Q: The target is a putative PIN family toxin component of a toxin-antitoxin system from Cytophagales: MSKKPRIVIDPNLLASVLIGGRTRTHFYELLEVADQIDICYADELVAEVEALPRHSYFQQKGIDEAITHQFLTLFTSLSLKVFVTSKVKVGRDENDFYLLSLCRDARADYLLTGDPDLLILGGYGQTKILRFPEILELLPDILKTE
The starting antibody Fv, with heavy (HC) and light (LC) chains each numbered sequentially, is: VH: QVQLKESGPGLVAPSQSLSITCTVSGFSLTGSPDNWVRQPPGKGLEWLGMIRSNNRRYYNSALKSRLSISKDNSKSQVFLKMNSLHTDDTARYYCAREFFDRDVYWGQGTTLTVSS VL: DIQMTQSPASLSASVGETVTITCRASGNIYLSLAWYQQKQGKSPQLLVYYAGERADGVPSRFSGSGSGTQYSLKINSLQPEDFGSYYCQHRYAYTLTFGGGTKLEIK

In silico complex, binder last:
């Protein structure tokens, strides 16, 4: 039984999917292989995306609660829910990298992010930290079954 | 909307230090970086560095030894300090705030002249 | 740091012409490239992000393309307001380097 790659997506990338453009196109490309991967999320990630319509920036982009709710319903229906119990801190920063805790508890193979604070790490445990275009470039090789 | 305004000394002698303040008004979003960019007269844009909302700093590696970027969130201000000024540091200095790599708000810039 | 090589440095063209400006990165930047327009005496303005996405309010005659290390900005049917300077900038690494710029002048 082959193991599906487990992928965590930074809520800021999900925010970009909501706004649209190339990030949304990349998300739909990832969904073309949704039955061959496990996208992992936690309630805290959903709450962060749920809050976006309260920010003026997203309101100016036309992102309201109804659009956000519809997106989250789709996203969670395609994704694996994980309960986060780990507490991960990186370096001596006071901030807790919740996404790394989620990656640990999900046993994620990949974290997709545009955050340079995460990207500079390159990886955490078994998790490789990549931008969206990078994972799409790698996926054909990762998913190749002979 | 987001508005940025740079203020600085205008004229500084060689070997001295520069301090420029960027005052930012309007909304902010966690993780949105503030950038410093300069443009010498008649020349192109040069990125100097950025500071994120979590105080992480990234610098142009050619200038890193002379640059310091900091912020005061209570005053909505971002600071650029540059030591050991040369005459070729004469330029217009801009601050800019980015949102999701798709929106960038620029100040009008402030001119620094480095001259005896 | 990733270096950006932008060409041409200057370009003369007539209203109605189509022009192309190019940038080469010293390493793969995975579509993390922006194009800016700067009119004389003004601050830069974002035209294109993520290599091919137009910023809000940018006319459709501006289009970005490319991948890997090779990127271009195409301006179809030049208008009088399009003359000015253009800069590429990578946003991939932890430093955000600009290309050298292209001055687009009326012929």
């Amino acid at each position: 039984m082959s193991k599906k790659p487990r992928i965590v997506i930074d809520p800021n990338l999900l925010a970009s999917v909501l706004i649209g453009g190339r990030t949304r196109t990349h998300f739909y490309e990832l969904l073309e292989v949704a039955d061959q991967i496990d996208i992992c999320y936690a309630d805290e990630l959903v709450a962060e995306v749920e809050a976006l319509p309260r920010h003026s920036y997203f309101q100016q982009k036309g992102i309201d609660e109804a659009i956000t709710h519809q997106f989250l319903t789709l996203f969670t229906s395609l994704s694996l829910k994980v309960f986060v119990t780990s507490k991960v801190k990186v370096g001596r920063d006071e901030n807790d990298f919740y996404l790394l805790s989620l990656c640990r508890d999900a046993r994620a193979d990949y974290l997709l992010t545009g955050d340079p604070d995460l990207l500079i790490l390159g990886g955490y445990g078994q998790t490789k930290i990549l931008r969206f275009p990078e994972i799409l470039e790698l996926l054909p090789d990762i998913l190749k079954t002979e | 909307q987001v508005q940025l305004k740079e203020s600085g000394p205008g004229l500084v002698a060689p070997s001295q230090s520069l301090s420029i303040t960027c005052t930012v008004s309007g909304f902010s979003l966690t993780g949105s970086p503030d950038n410093w960019v300069r443009q010498p007269p008649g020349k192109g844009l040069e990125w100097l560095g950025m500071i994120r909302s979590n105080n992480r700093r990234y610098y142009n590696s050619a200038l890193k030894s002379r640059l310091s970027i900091s912020k005061d969130n209570s005053k909505s201000q971002v600071f650029l300090k540059m030591n050991s000024l040369h005459t070729d540091d004469t330029a217009r200095y801009y601050c800019a705030r980015e949102f999701f790599d798709r929106d960038v708000y620029w100040g009008q810039g402030t001119t620094l002249t480095v001259s005896s | 740091d990733i270096q950006m090589t932008q060409s041409p440095a200057s370009l003369s063209a007539s209203v109605g012409e189509t022009v192309t400006i190019t940038c080469r990165a010293s390493g793969n930047i995975y579509l993390s490239l922006a194009w800016y327009q700067q009119k004389q005496g003004k601050s830069p303005q974002l035209l294109v992000y993520y290599a091919g996405e137009r910023a809000d309010g940018v006319p459709s005659r501006f289009s970005g393309s490319g991948s890997g290390t090779q990127y271009s900005l195409k301006i179809n049917s030049l208008q009088p307001e399009d003359f000015g300077s253009y800069y590429c900038q990578h946003r991939y690494a932890y430093t955000l380097t600009f290309g050298g710029g292209t001055k687009l002048e009326i012929k």

A: All structures and binding outcomes here are computed, not measured.

Q: What happens with alanine in place of HC Arg52, lysine in place of LC Arg91 and arginine in place of LC Tyr92?

A: Predicted affinity decreases sharply, and no reliable pose emerges. In the parent, Arg52 forms salt bridges with target Asp115 and Asp117, which alanine cannot make. Tyr92 hydrogen-bonds to target Glu134, while Arg91 only grazes target Arg131.

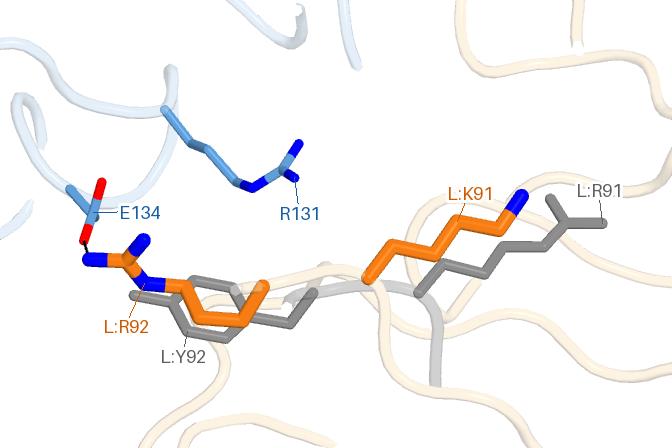
LC Lys91 and Arg92 near Arg131 and Glu134, with old side chains gray, new ones orange and target residues blue. Here and below, any dashes link polar atoms that lie close in one sampled model; the description keeps to bonds found in a majority of the models.

Q: And serine in place of HC Tyr58, lysine in place of HC Arg102 and glutamate in place of LC Leu31?

A: This mutant is predicted to bind far more weakly. Lys102 adds a hydrogen bond to target Gly20's backbone, and Glu31 pairs with target Arg22. But little Ser58 loses tyrosine's contacts with target Pro116 and Asp117, which may outweigh those gains.

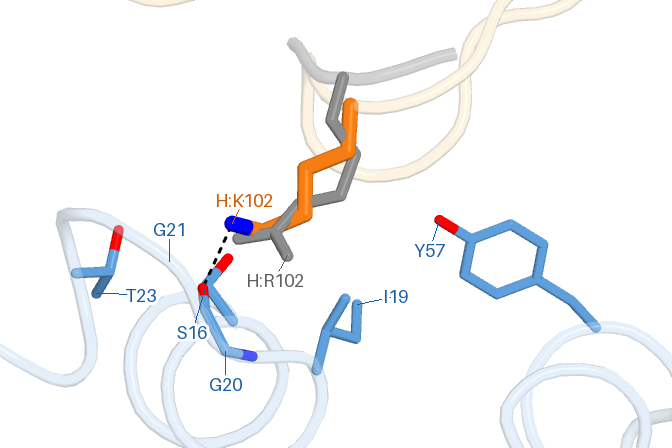
HC Lys102 in place of arginine, near target Ser16, Ile19 and Gly20.

Q: What about methionine in place of HC Leu29, histidine in place of HC Tyr58 and proline in place of LC Ala51?

A: These swaps are predicted to destabilize the complex severely, leaving the pose uncertain. Leu29 nestles against target His55, Tyr57 and Phe58 in the parent. Methionine may fit less well, but the Tyr58 swap or a proline-constrained loop could also be responsible.

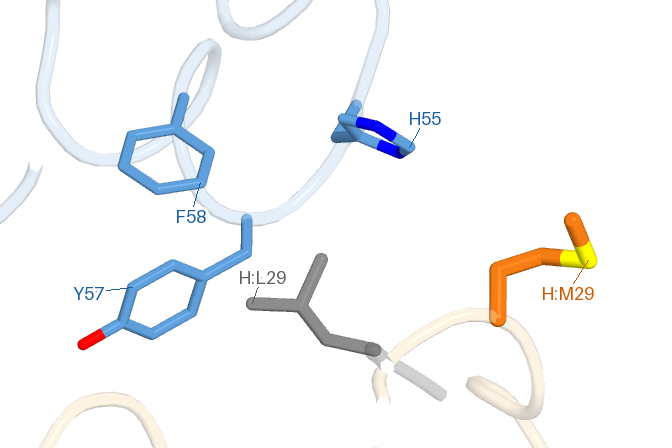
HC Met29 in place of leucine, overlaid on the parent's pose beside target His55, Tyr57 and Phe58.

Q: Phenylalanine in place of HC Arg52, with methionine in place of HC Phe100?

A: Predicted affinity decreases steeply, with no dependable pose. Position 52 again loses its charge, and position 100 loses the ring lying against target Asn12, Ala15, Tyr57 and Phe58.

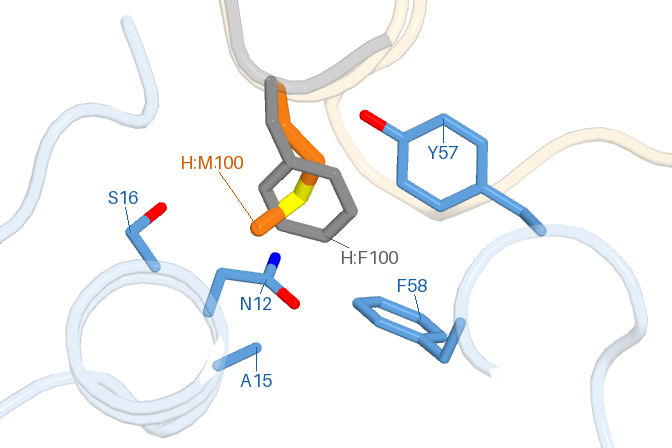
HC Met100 in place of phenylalanine, near target Asn12, Tyr57 and Phe58.

Q: On the LC, how about valine in place of Leu31, and leucine in place of both Tyr50 and Tyr92?

A: The combination is predicted to weaken binding greatly, and placement is unresolved. The parent's Leu31 and Tyr50 rest against target Arg22. Leucines cannot reproduce the tyrosines' side-chain hydrogen bonds to target His26 and Glu134.

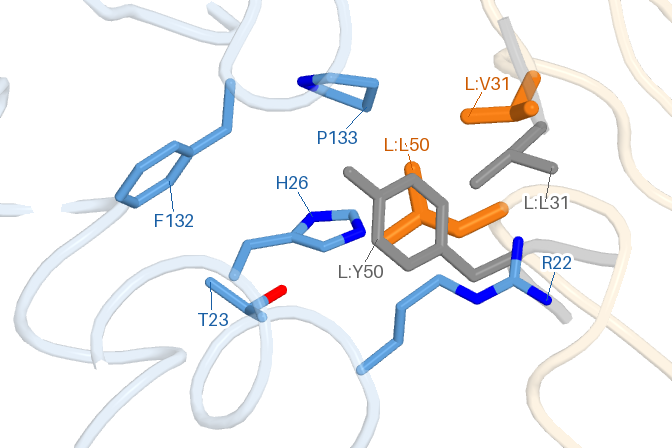
LC Leu50 and Val31 swaps near target Arg22, His26 and Pro133.

Q: Asparagine in place of HC Arg56, threonine in place of HC Tyr58 and isoleucine in place of LC Asp56?

A: Much weaker binding is predicted, without a trustworthy pose. The swaps remove two partners of target Asp117 and the aspartate that pairs with target Lys61; their separate costs are unclear.

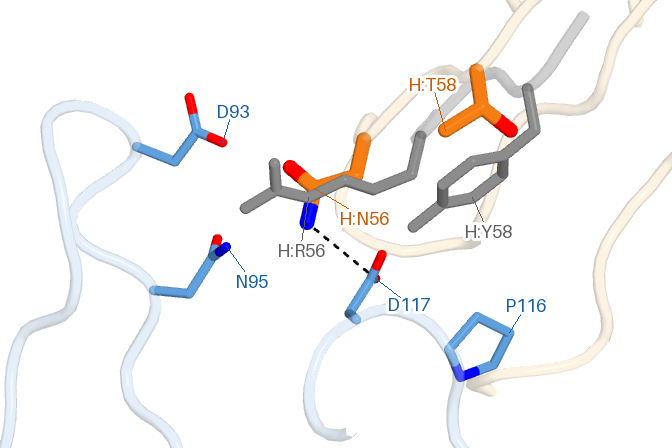
HC Asn56 and Thr58 swaps near target Pro116 and Asp117.

Q: Glycine in place of HC Asn55, with aspartate in place of LC Glu53?

A: Predicted affinity increases, and this becomes the parent. The shorter Asp53 stays against target Gly21 and Arg22 and adds a hydrogen bond to Arg22's backbone. Position 55 makes no lasting contact either way, though glycine might ease the loop's turn.

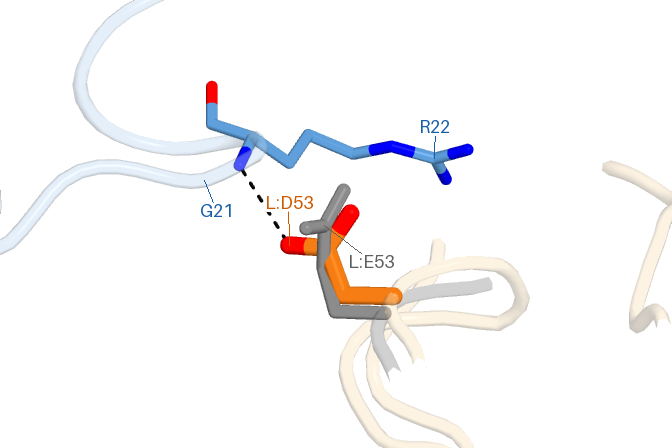
LC Asp53 in place of glutamate, beside target Gly21 and Arg22.

Q: On the LC, isoleucine in place of Tyr30, arginine in place of Tyr92 and methionine in place of Ala93?

A: They are predicted to destabilize the complex. Met93 reaches target Ile120, but Ile30 trades contact with target Glu137 for Arg131. Arg92 loses the Glu134 hydrogen bond and brings positive charge near Arg131, probably causing repulsion.

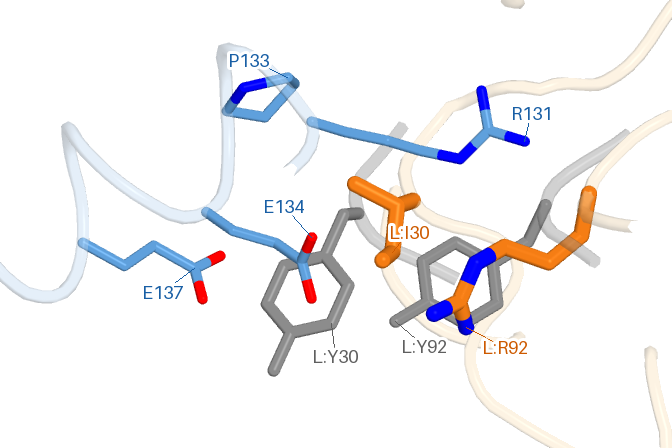
LC Ile30 and Arg92 swaps near target Arg131, Pro133 and Glu134.

Q: Asparagine in place of HC Arg56, now with tyrosine in place of HC Phe100?

A: The mutant is predicted to bind more tightly and takes over as parent. Tyr100 keeps the ring's packing, touches target Ile19 and gains a hydrogen bond to target Asn12. Neutral Asn56 exchanges a salt bridge for hydrogen bonds to target Asp117 and Arg92. Its earlier outcome may therefore reflect the accompanying swaps.

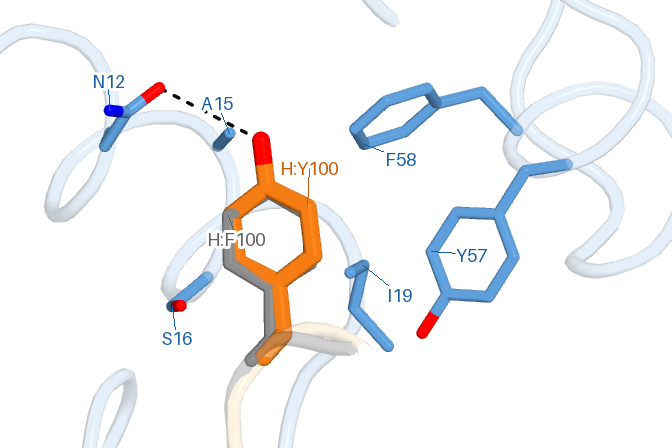
HC Tyr100 in place of phenylalanine, among target Asn12, Ile19, Tyr57 and Phe58.

Q: Serine in place of HC Asn54, with arginine in place of LC Tyr30?

A: Predicted affinity decreases substantially. Arg30 gains a salt bridge to target Glu134, but Ser54 loses the hydrogen bond to target Asp117. HC Phe27 also leaves target His55 and Tyr57, suggesting a costly shift in pose.

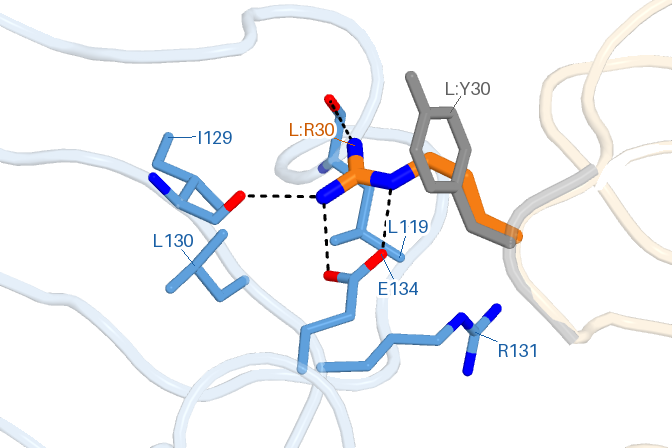
LC Arg30 in place of tyrosine, with the parent overlaid on the new pose, near target Leu119, Arg131 and Glu134.

Q: Threonine in place of HC Arg57, glutamate in place of HC Asp101 and alanine in place of LC Tyr94?

A: Together they are predicted to strengthen binding, and all carry forward. Thr57 removes a positive charge near target Arg92. The longer Glu101 forms a salt bridge with target Arg131, where aspartate had no stable contact. These gains plausibly offset Ala94's lost packing against target Ile120.

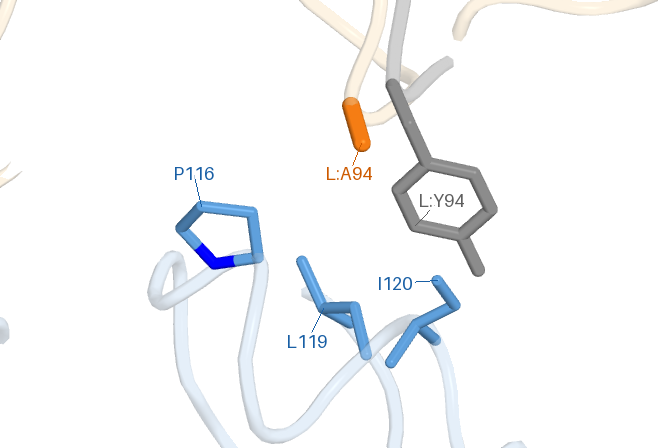
LC Ala94 in place of tyrosine, near target Pro116 and Ile120.

Q: Serine in place of HC Tyr58, with glutamine in place of HC Arg102?

A: This pair is predicted to weaken binding. Gln102 retains hydrogen bonds to the backbone of target Ser16 and Gly20, with less packing. Ser58 again abandons target Pro116 and Asp117, and HC Arg52 loses its bridge to target Asp115, so the tyrosine may support its neighbor.

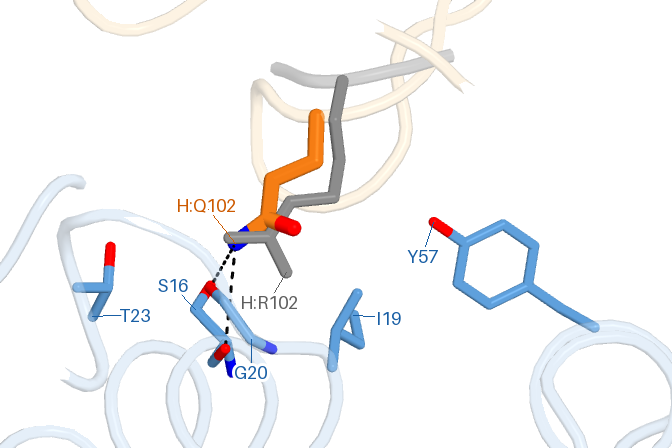
HC Gln102 in place of arginine, near target Ser16, Ile19 and Gly20.

Q: Aspartate in place of LC Asn28, with leucine in place of LC Tyr30?

A: Predicted affinity decreases. Asp28 sets a negative charge near target Glu137, likely repelling it, while Leu30 loses the ring's contact with target Pro133.

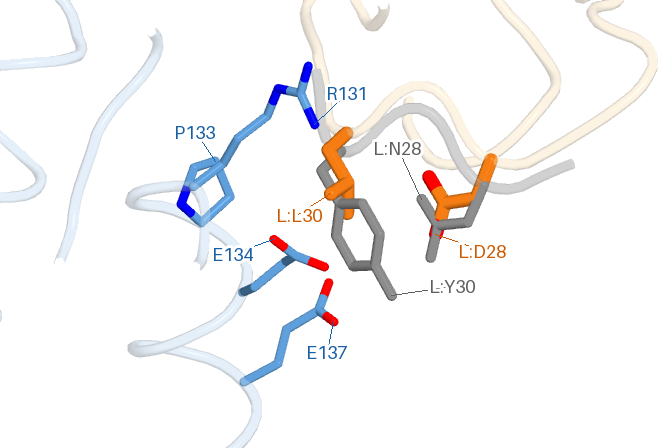
LC Asp28 and Leu30 swaps near target Pro133, Glu134 and Glu137.

Q: Proline in place of HC Leu29, histidine in place of LC Tyr30 and glycine in place of LC Tyr92?

A: The mutant is predicted to bind more weakly. His30 hydrogen-bonds to target Glu137, but Pro29 loses contact with target His55, Tyr57 and Phe58. Gly92 keeps only the backbone hydrogen bond to target Arg131, which needs no side chain.

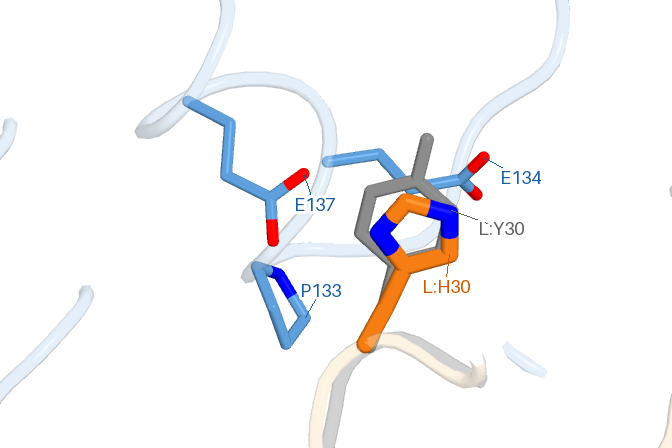
LC His30 in place of tyrosine, near target Pro133, Glu134 and Glu137.

Q: Which design comes out best?

A: The parent carrying HC Gly55, Asn56, Thr57, Tyr100 and Glu101 with LC Asp53 and Ala94. It is predicted to bind far more tightly than the start, with a confidently modelled interface: VH: QVQLKESGPGLVAPSQSLSITCTVSGFSLTGSPDNWVRQPPGKGLEWLGMIRSNGNTYYNSALKSRLSISKDNSKSQVFLKMNSLHTDDTARYYCAREFYERDVYWGQGTTLTVSS VL: DIQMTQSPASLSASVGETVTITCRASGNIYLSLAWYQQKQGKSPQLLVYYAGDRADGVPSRFSGSGSGTQYSLKINSLQPEDFGSYYCQHRYAATLTFGGGTKLEIK

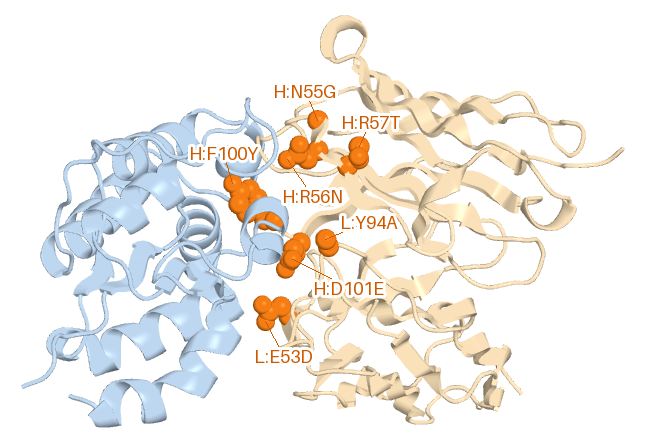
The final complex, with target pale blue, binder pale orange and changed side chains as orange spheres.

Q: What does this target want from a binder?

A: The predictions favor hydrophobic HC Phe27, Leu29, Phe99 and Tyr100 around target Tyr57, with Tyr100 also bonding to target Asn12. The acidic target patch at Asp115 and Asp117 suits positive HC Arg52 and the hydrogen-bond donors Asn54, Asn56 and Tyr58. HC Arg102 reaches the target backbone at Ser16 and Gly20.

Acidic binder residues suit the target's basic ones: HC Glu101 at Arg131, HC Asp103 and LC Asp56 at Lys61, and LC Asp53 beside Arg22. LC tyrosines 30, 50 and 92 cover target Arg22, Pro133 and Glu134.

Since swaps came in groups, individual effects are inferred. Still, the predictions argue against removing these rings, neutralizing HC Arg52, or placing like charges near target Arg92, Arg131 or Glu137.